# Reading a nanobody interface on an eL8/eL30-family protein

The target, a ribosomal protein eL8/eL30/eS12/Gadd45 domain-containing protein from Bacillota: MDILNETAPEVPPSLWELRTEQKVVGVKQLKKALREGRAQRVFLAENADPHLTASVVQLCSQCQVPCTWVSTMEDLGRACGIHVGAAAAAVITPGT

The starting binder, a 125-residue nanobody: EVQLVESGGGLVQPGGSLTLSCAASGFDISTNTMAWYRQAPGKKRELVAGISPLGTTIYMDSVKGRFTISRDNAKNSVYLQMNSLRAEDTAVYYCATALEIYEGGGLTSRPKDLWGQGTLVTVSS

Predicted structure:
């Protein structure tokens, strides 16, 4: 398990929301959140599989949800607090 | 013309206090998450504190209870109040934000990180 202060230097300002808000990680969970109307903002890694990211961009457009590009899967995974790269993540509405 | 300018760094004794300021120009900070980072020599730059547009704050564990981030949207400025300073707080402190660069029609963005030049804080006897 990562210590937060050990990973803080690798979270640039552009990925800050992934540290402060509720989120889902991964294309499957992201698409589920989009279909359920829970996704508020989507993050995609530029170096992920283009077939996966293109399908997510299409779904974001259909759902009218903003989509933000992140340089690498490693950066996105680290911002999400996981030890592996992530192709996609979404900030979701808080559960009530 | 878009820039962040830090000020307020200097030499202080252990246990002392210092207030850092960050003035933004060329954009309105009211809709941006603003953050302070620091970098000690030979180390990676690390997040110290952040504040969202809605006022949600986060702090790294080692500064929690000693540092306070705040924003003044009317002055387009962000502050870091540093109390009970320790030698390990010695670093160059950077103000930072993400500027959203929207593409074709406004739903897709590619953020650009914006950094100030930094202000040196030295905590030494």
């Amino acid at each position: 398990m990562d210590i937060l202060n050990e990973t803080a230097p690798e979270v640039p300002p552009s990925l800050w929301e992934l540290r402060t808000e509720q989120k889902v990680v991964g294309v499957k969970q992201l698409k589920k959140a989009l279909r359920e109307g829970r996704a508020q903002r989507v993050f995609l890694a530029e170096n992920a599989d283009p077939h996966l990211t293109a399908s997510v961009v299409q779904l974001c457009s259909q759902c009218q949800v903003p989509c933000t590009w992140v340089s690498t899967m490693e950066d996105l995974g680290r911002a999400c607090g996981i030890h592996v790269g992530a192709a996609a993540a979404a900030v979701i509405t808080p559960g009530t | 013309e878009v820039q962040l300018v830090e000020s307020g760094g200097g030499l202080v004794q252990p246990g002392g206090s210092l207030t850092l300021s960050c003035a933004a120009s060329g954009f309105d900070i009211s809709t941006n998450t603003m953050a302070w980072y620091r970098q000690a020599p030979g180390k990676k730059r690390e997040l110290v504190a952040g504040i969202s547009p809605l006022g949600t704050t986060i702090y790294m564990d080692s500064v929690k209870g000693r540092f306070t981030i705040s924003r003044d949207n009317a002055k387009n400025s962000v502050y870091l109040q540093m109390n009970s300073l320790r030698a390990e707080d010695t670093a160059v402190y950077y103000c930072a934000t993400a500027l959203e660069i929207y593409e074709g029609g406004g739903l897709t963005s590619r953020p650009k990180d914006l950094w100030g030049q930094g202000t040196l804080v030295t905590v030494s006897s």

The site includes a proline-rich target loop around Pro13, a helix carrying Trp16 and Glu17, and strands bearing Arg41 and Cys67 to Trp69. The nanobody meets it with its three variable loops, CDR1 to CDR3, and part of its framework. Numbering runs sequentially along each chain, without an antibody scheme.

All structures and binding outcomes here are computational estimates, and none has been measured. Each design is built on and compared with the reference, the best design so far, beginning with the starting binder.

## CDR3 and its neighboring loops

What do A98V and S109G do together in CDR3?

Prediction: Binding is expected to be weaker. In the reference, binder Ala98 rests against target Pro13 and Ser14, while binder Ser109 hydrogen-bonds to target Thr68 and the backbone of Cys67 and Trp69. The variant cannot be placed reliably, so the fate of these contacts is unknown.

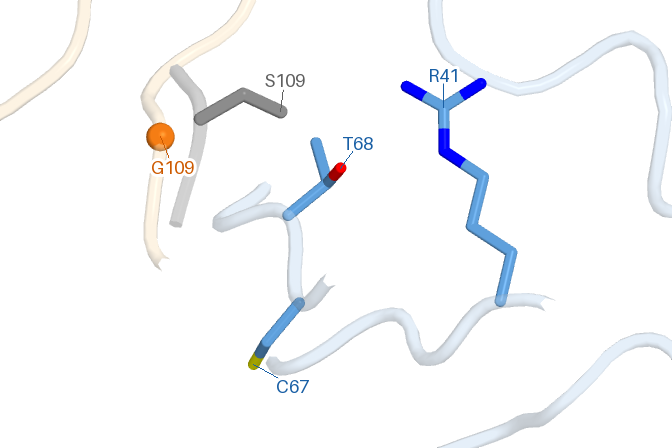
S109G near target Arg41, Cys67 and Thr68, with the old side chain gray, the new one orange and target residues blue. These views use one predicted model apiece and draw its polar contacts as dashes; the description keeps to bonds found in a majority of the models.

How does CDR3 take T97R with E100A?

Prediction: The pair is deleterious. Binder Thr97 only grazes target Pro13, whereas binder Glu100 forms a salt bridge with target Arg41. Alanine cannot make that bridge, but without a dependable model of the complex, neither substitution can be blamed.

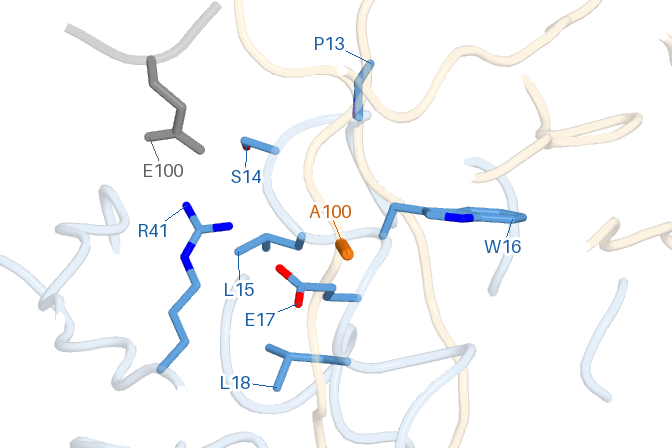
E100A, overlaid on the reference pose, with target Pro13 to Leu18 and Arg41.

What about T33V in CDR1 with T97L in CDR3?

Prediction: Computed affinity is lower, and the starting binder remains the reference. Its Thr33 lies against target Trp16, and its Thr97 skims target Pro13. Both substitutions trade a hydroxyl for hydrocarbon, but the variant's pose is too uncertain to explain the result.

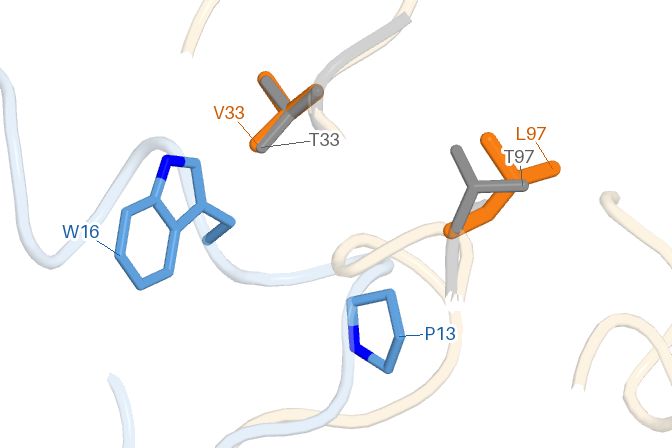
T33V and T97L, overlaid on the reference pose, with target Pro13 and Trp16.

What happens when E100R reverses a charge in CDR3?

Prediction: This design is predicted to bind more tightly and becomes the reference. Binder residue 100 switches its salt bridge from target Arg41 to Glu17, and lies against Arg41 despite their shared charge. Binder Thr108 gains contact with target Trp69, while binder Asp113 loses a hydrogen bond to target Ser14. The new pairing and packing may outweigh the repulsion.

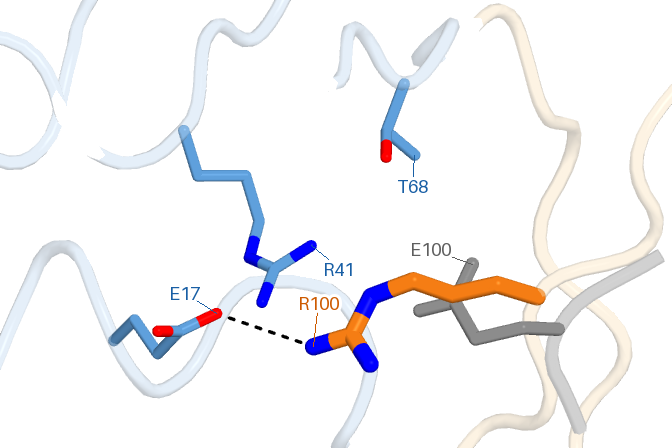
E100R with target Glu17, Arg41 and Thr68.

Does it matter if CDR2 takes L54H and CDR3 takes Y102E?

Prediction: The design is inferior by the score. Binder Leu54 brushes target Glu21 and Gln40, and binder Tyr102 brushes target Arg41 and Pro66. Neither replacement keeps a steady contact. With such light contacts lost and others gained elsewhere, the structure offers no clear explanation.

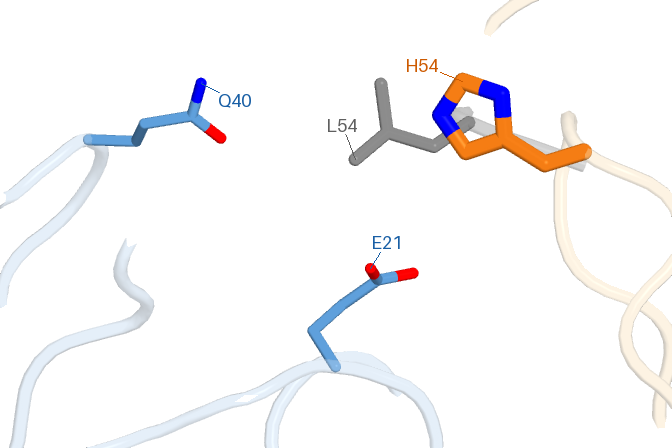
L54H with target Glu21 and Gln40.

## Across the helix and the strands

How do T33H in CDR1 and L107P in CDR3 fare?

Prediction: Modelled affinity is higher, and both carry forward. Binder His33 keeps the contact with target Trp16, reaches Glu17 and hydrogen-bonds to Arg41. Binder Pro107, which has no backbone NH, gives up leucine's backbone hydrogen bond with target Cys67 and its packing against Gln64 and Val65. Elsewhere, binder Ala35 meets target Trp16, and binder Tyr37 bonds to the backbone of target Pro12. Either substitution could drive the gain.

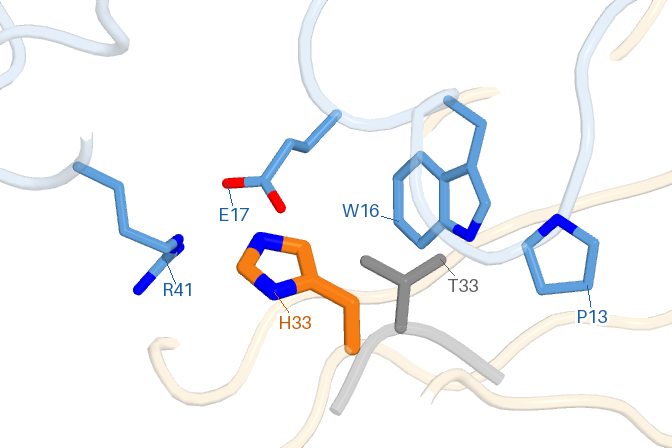
T33H with target Pro13, Trp16, Glu17 and Arg41.

What follows from P53D in CDR2 and R110W in CDR3?

Prediction: The pair is predicted to boost binding and joins the reference. Where binder Pro53 has no steady partner, Asp53 forms a salt bridge with target Arg41, though near the like-charged Glu17. Binder Trp110 trades arginine's salt bridge with target Glu46 for packing across Glu46, Trp69 and Ser71. Both the new charge pair and the broad ring plausibly help.

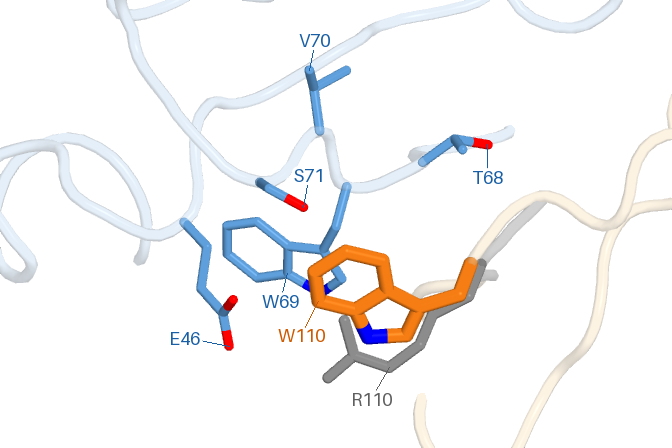
R110W with target Glu46, Trp69 and Ser71.

What if S52D and D53T shift the CDR2 aspartate by one position?

Prediction: Computed affinity is far lower. Binder Thr53 loses the salt bridge to target Arg41, and binder Asp52 does not take it over. It merely grazes target Trp16, where serine grazes both Trp16 and Glu17. The exact placement of the charge seems to matter.

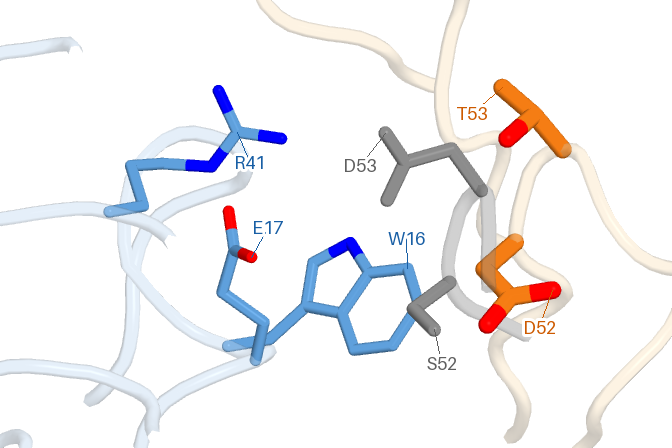
S52D and D53T with target Trp16, Glu17 and Arg41.

What does lengthening a CDR3 side chain with D113E do?

Prediction: The substitution is essentially neutral, so the reference keeps Asp113. Either acid rests against target Pro13, suggesting that the extra methylene fits but adds little.

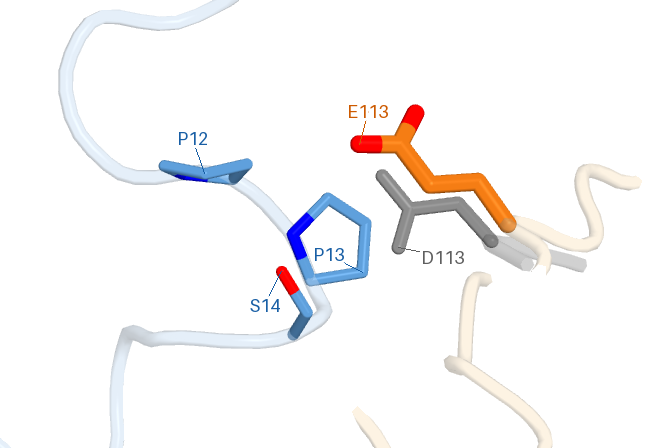
D113E with target Pro12, Pro13 and Ser14.

How does I58E in CDR2 combine with W110R in CDR3?

Prediction: The design is expected to bind much more weakly. Binder Ile58 lies against target Trp16, Arg19 and Thr20, while glutamate retains only Trp16. Binder Arg110 recovers the salt bridge with target Glu46 but loses Ser71. Both substitutions replace a largely nonpolar surface with a charge, so lost packing at either site may be responsible.

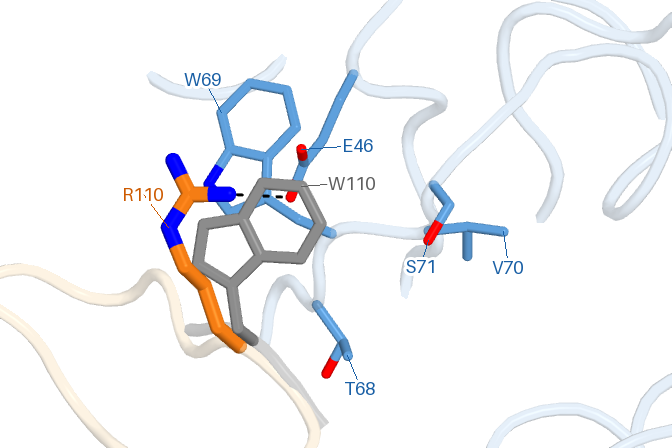
W110R with target Glu46, Trp69 and Ser71.

And the CDR2 pair G50R and S52V?

Prediction: It is strongly deleterious. Binder Gly50 and Ser52 are small residues at the edge of target Trp16. Larger side chains might crowd that ring, but no trustworthy pose is available to check the idea.

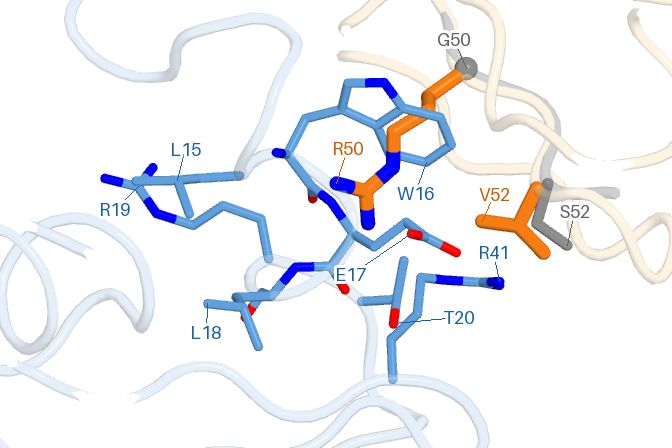
G50R and S52V, overlaid on the reference pose, with target Leu15 to Thr20 and Arg41.

Where do A35F in CDR1 and W110H in CDR3 leave the binder?

Prediction: It is far inferior by the score. Binder Phe35 adds target Pro13 to alanine's contact with Trp16, but binder His33 loses its own hold on that tryptophan, and binder His33 and Tyr37 each lose a hydrogen bond to the target backbone. Binder His110 hydrogen-bonds to target Glu46 and keeps Trp69 but misses Ser71. Either site could contribute.

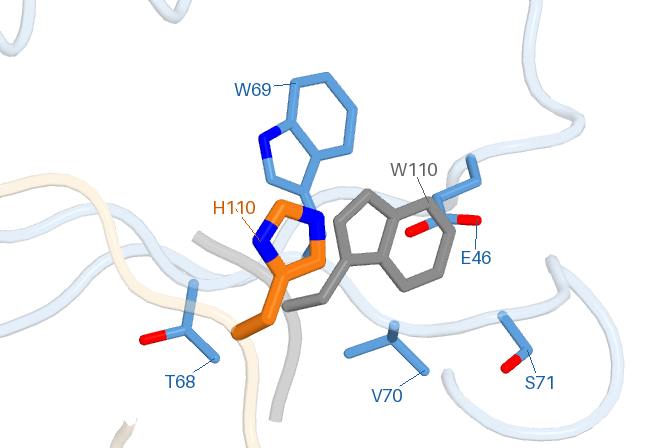
W110H with target Glu46, Trp69 and Ser71.

What comes of the adjacent CDR3 substitutions W110L and P111H?

Prediction: They are predicted to diminish binding sharply. Binder His111 preserves proline's contacts with target Ser14 and Thr68, but binder Leu110 keeps none of tryptophan's. Losing the ring is a plausible cause, although the pair does not isolate it.

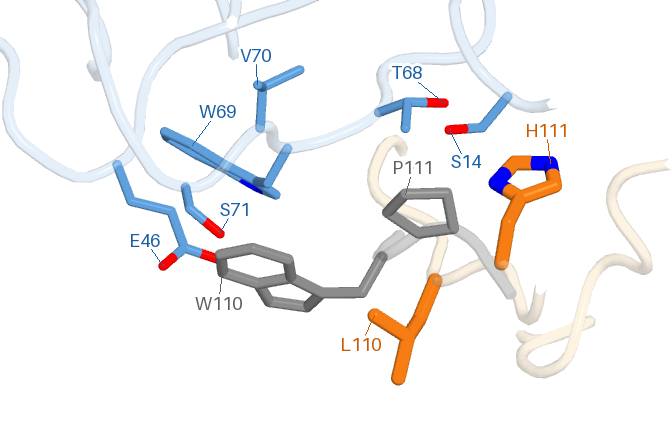
W110L and P111H with target Ser14, Glu46, Thr68, Trp69 and Ser71.

## CDR1 beside target Pro13 and Trp16

What does A35F do alone?

Prediction: Modelled affinity is much lower, so Ala35 stays. Binder Phe35 again touches target Pro13 as well as Trp16, while binder His33 and Tyr37 lose their hydrogen bonds to the backbone of target Pro13 and Pro12, respectively. Binder Asp53 also loses its salt bridge, though binder Arg100 gains one with target Glu17. The bulky ring probably displaces its neighbors.

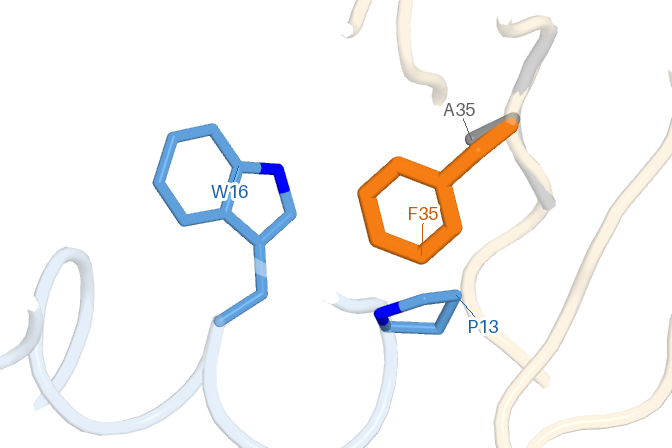
A35F with target Pro13 and Trp16, the reference binder overlaid on the new pose.

How does CDR1 respond to I29V and H33T?

Prediction: The pair is beneficial and enters the reference. Binder residue 29 has no steady target contact in either form. Binder Thr33 lacks histidine's hydrogen bond to the backbone of target Pro13 but still meets Trp16 and Glu17, and binder Ser52 now settles against target Glu17. These small shifts do not clearly explain the gain.

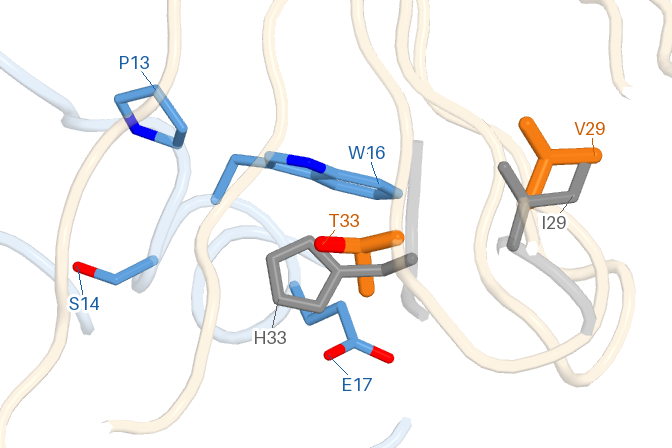
H33T and I29V with target Pro13, Ser14, Trp16 and Glu17.

## CDR3 along the target strand

What is the effect of S109K by itself?

Prediction: The nanobody is predicted to bind far more weakly. Its Ser109 pairs backbone to backbone with target Cys67 and Trp69 and hydrogen-bonds to Thr68, whereas lysine only skims Thr68 and Trp69. Binder Thr108 also loses target Val57 and Cys67, which binder Pro107 picks up. The long side chain likely keeps the backbones from pairing.

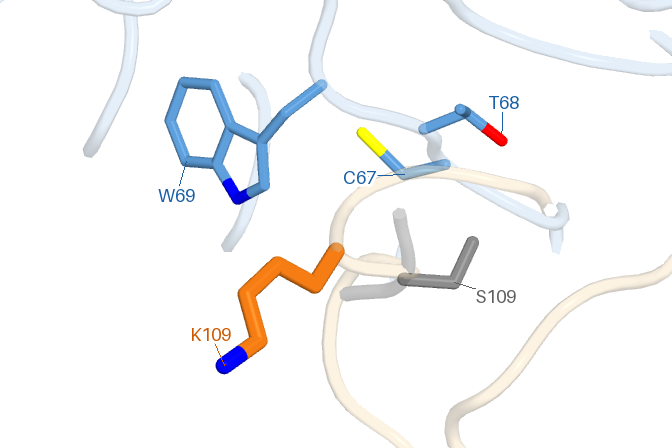
S109K with target Cys67, Thr68 and Trp69.

What about T97I with S109H?

Prediction: The combination is strongly deleterious, and the reference stands. It alters both the light touch of binder Thr97 on target Pro13 and the strand-pairing serine. Histidine may fit poorly against the strand, but the pose is unreliable and isoleucine may share the blame.

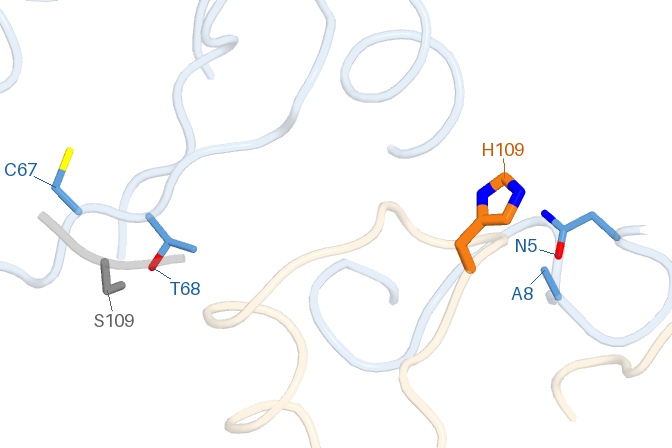
S109H, overlaid on the reference pose, with target Asn5, Ala8, Cys67 and Thr68.

## The whole interface

The best design overall carries I29V, P53D, E100R, L107P and R110W. Its predicted affinity is far higher than the starting binder's, and its interface is modelled with confidence.

Its sequence: EVQLVESGGGLVQPGGSLTLSCAASGFDVSTNTMAWYRQAPGKKRELVAGISDLGTTIYMDSVKGRFTISRDNAKNSVYLQMNSLRAEDTAVYYCATALRIYEGGGPTSWPKDLWGQGTLVTVSS

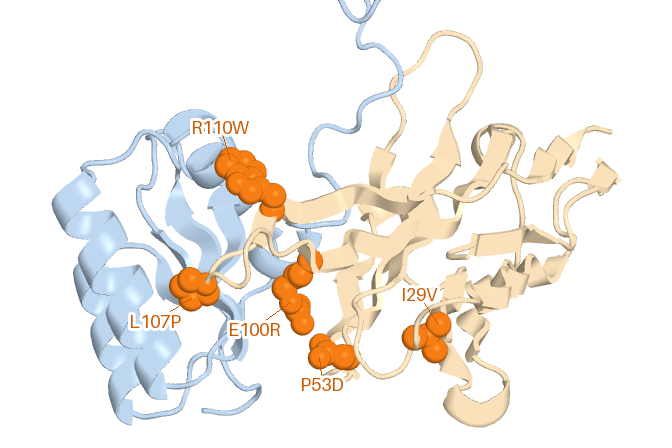
The whole complex, with the target pale blue, the binder pale orange and side chains that differ from the start as orange spheres.

Along the target's Cys67 to Trp69 strand, the predictions favor a small polar serine at binder position 109, where the backbones pair, and a broad tryptophan at 110. Near target Arg41 and Glu17, they favor binder Asp53 and Arg100. Only Arg100 shows its benefit as a single substitution, and its salt bridge to target Glu17 is absent from the best design's model.

Around target Trp16, the predictions favor compact binder residues at Thr33 and Ala35, with hydrophobic Leu47 and Ile58 alongside. Binder Tyr37 and Trp115 hold the proline-rich loop, though they, like Leu47, are never varied. Either acid serves at binder position 113.

The clearest things to avoid in the binder are phenylalanine at 35 and lysine at 109. Paired substitutions also argue, less directly, against enlarging 50 and 52, moving the acid off 53, charging 58 or replacing Trp110.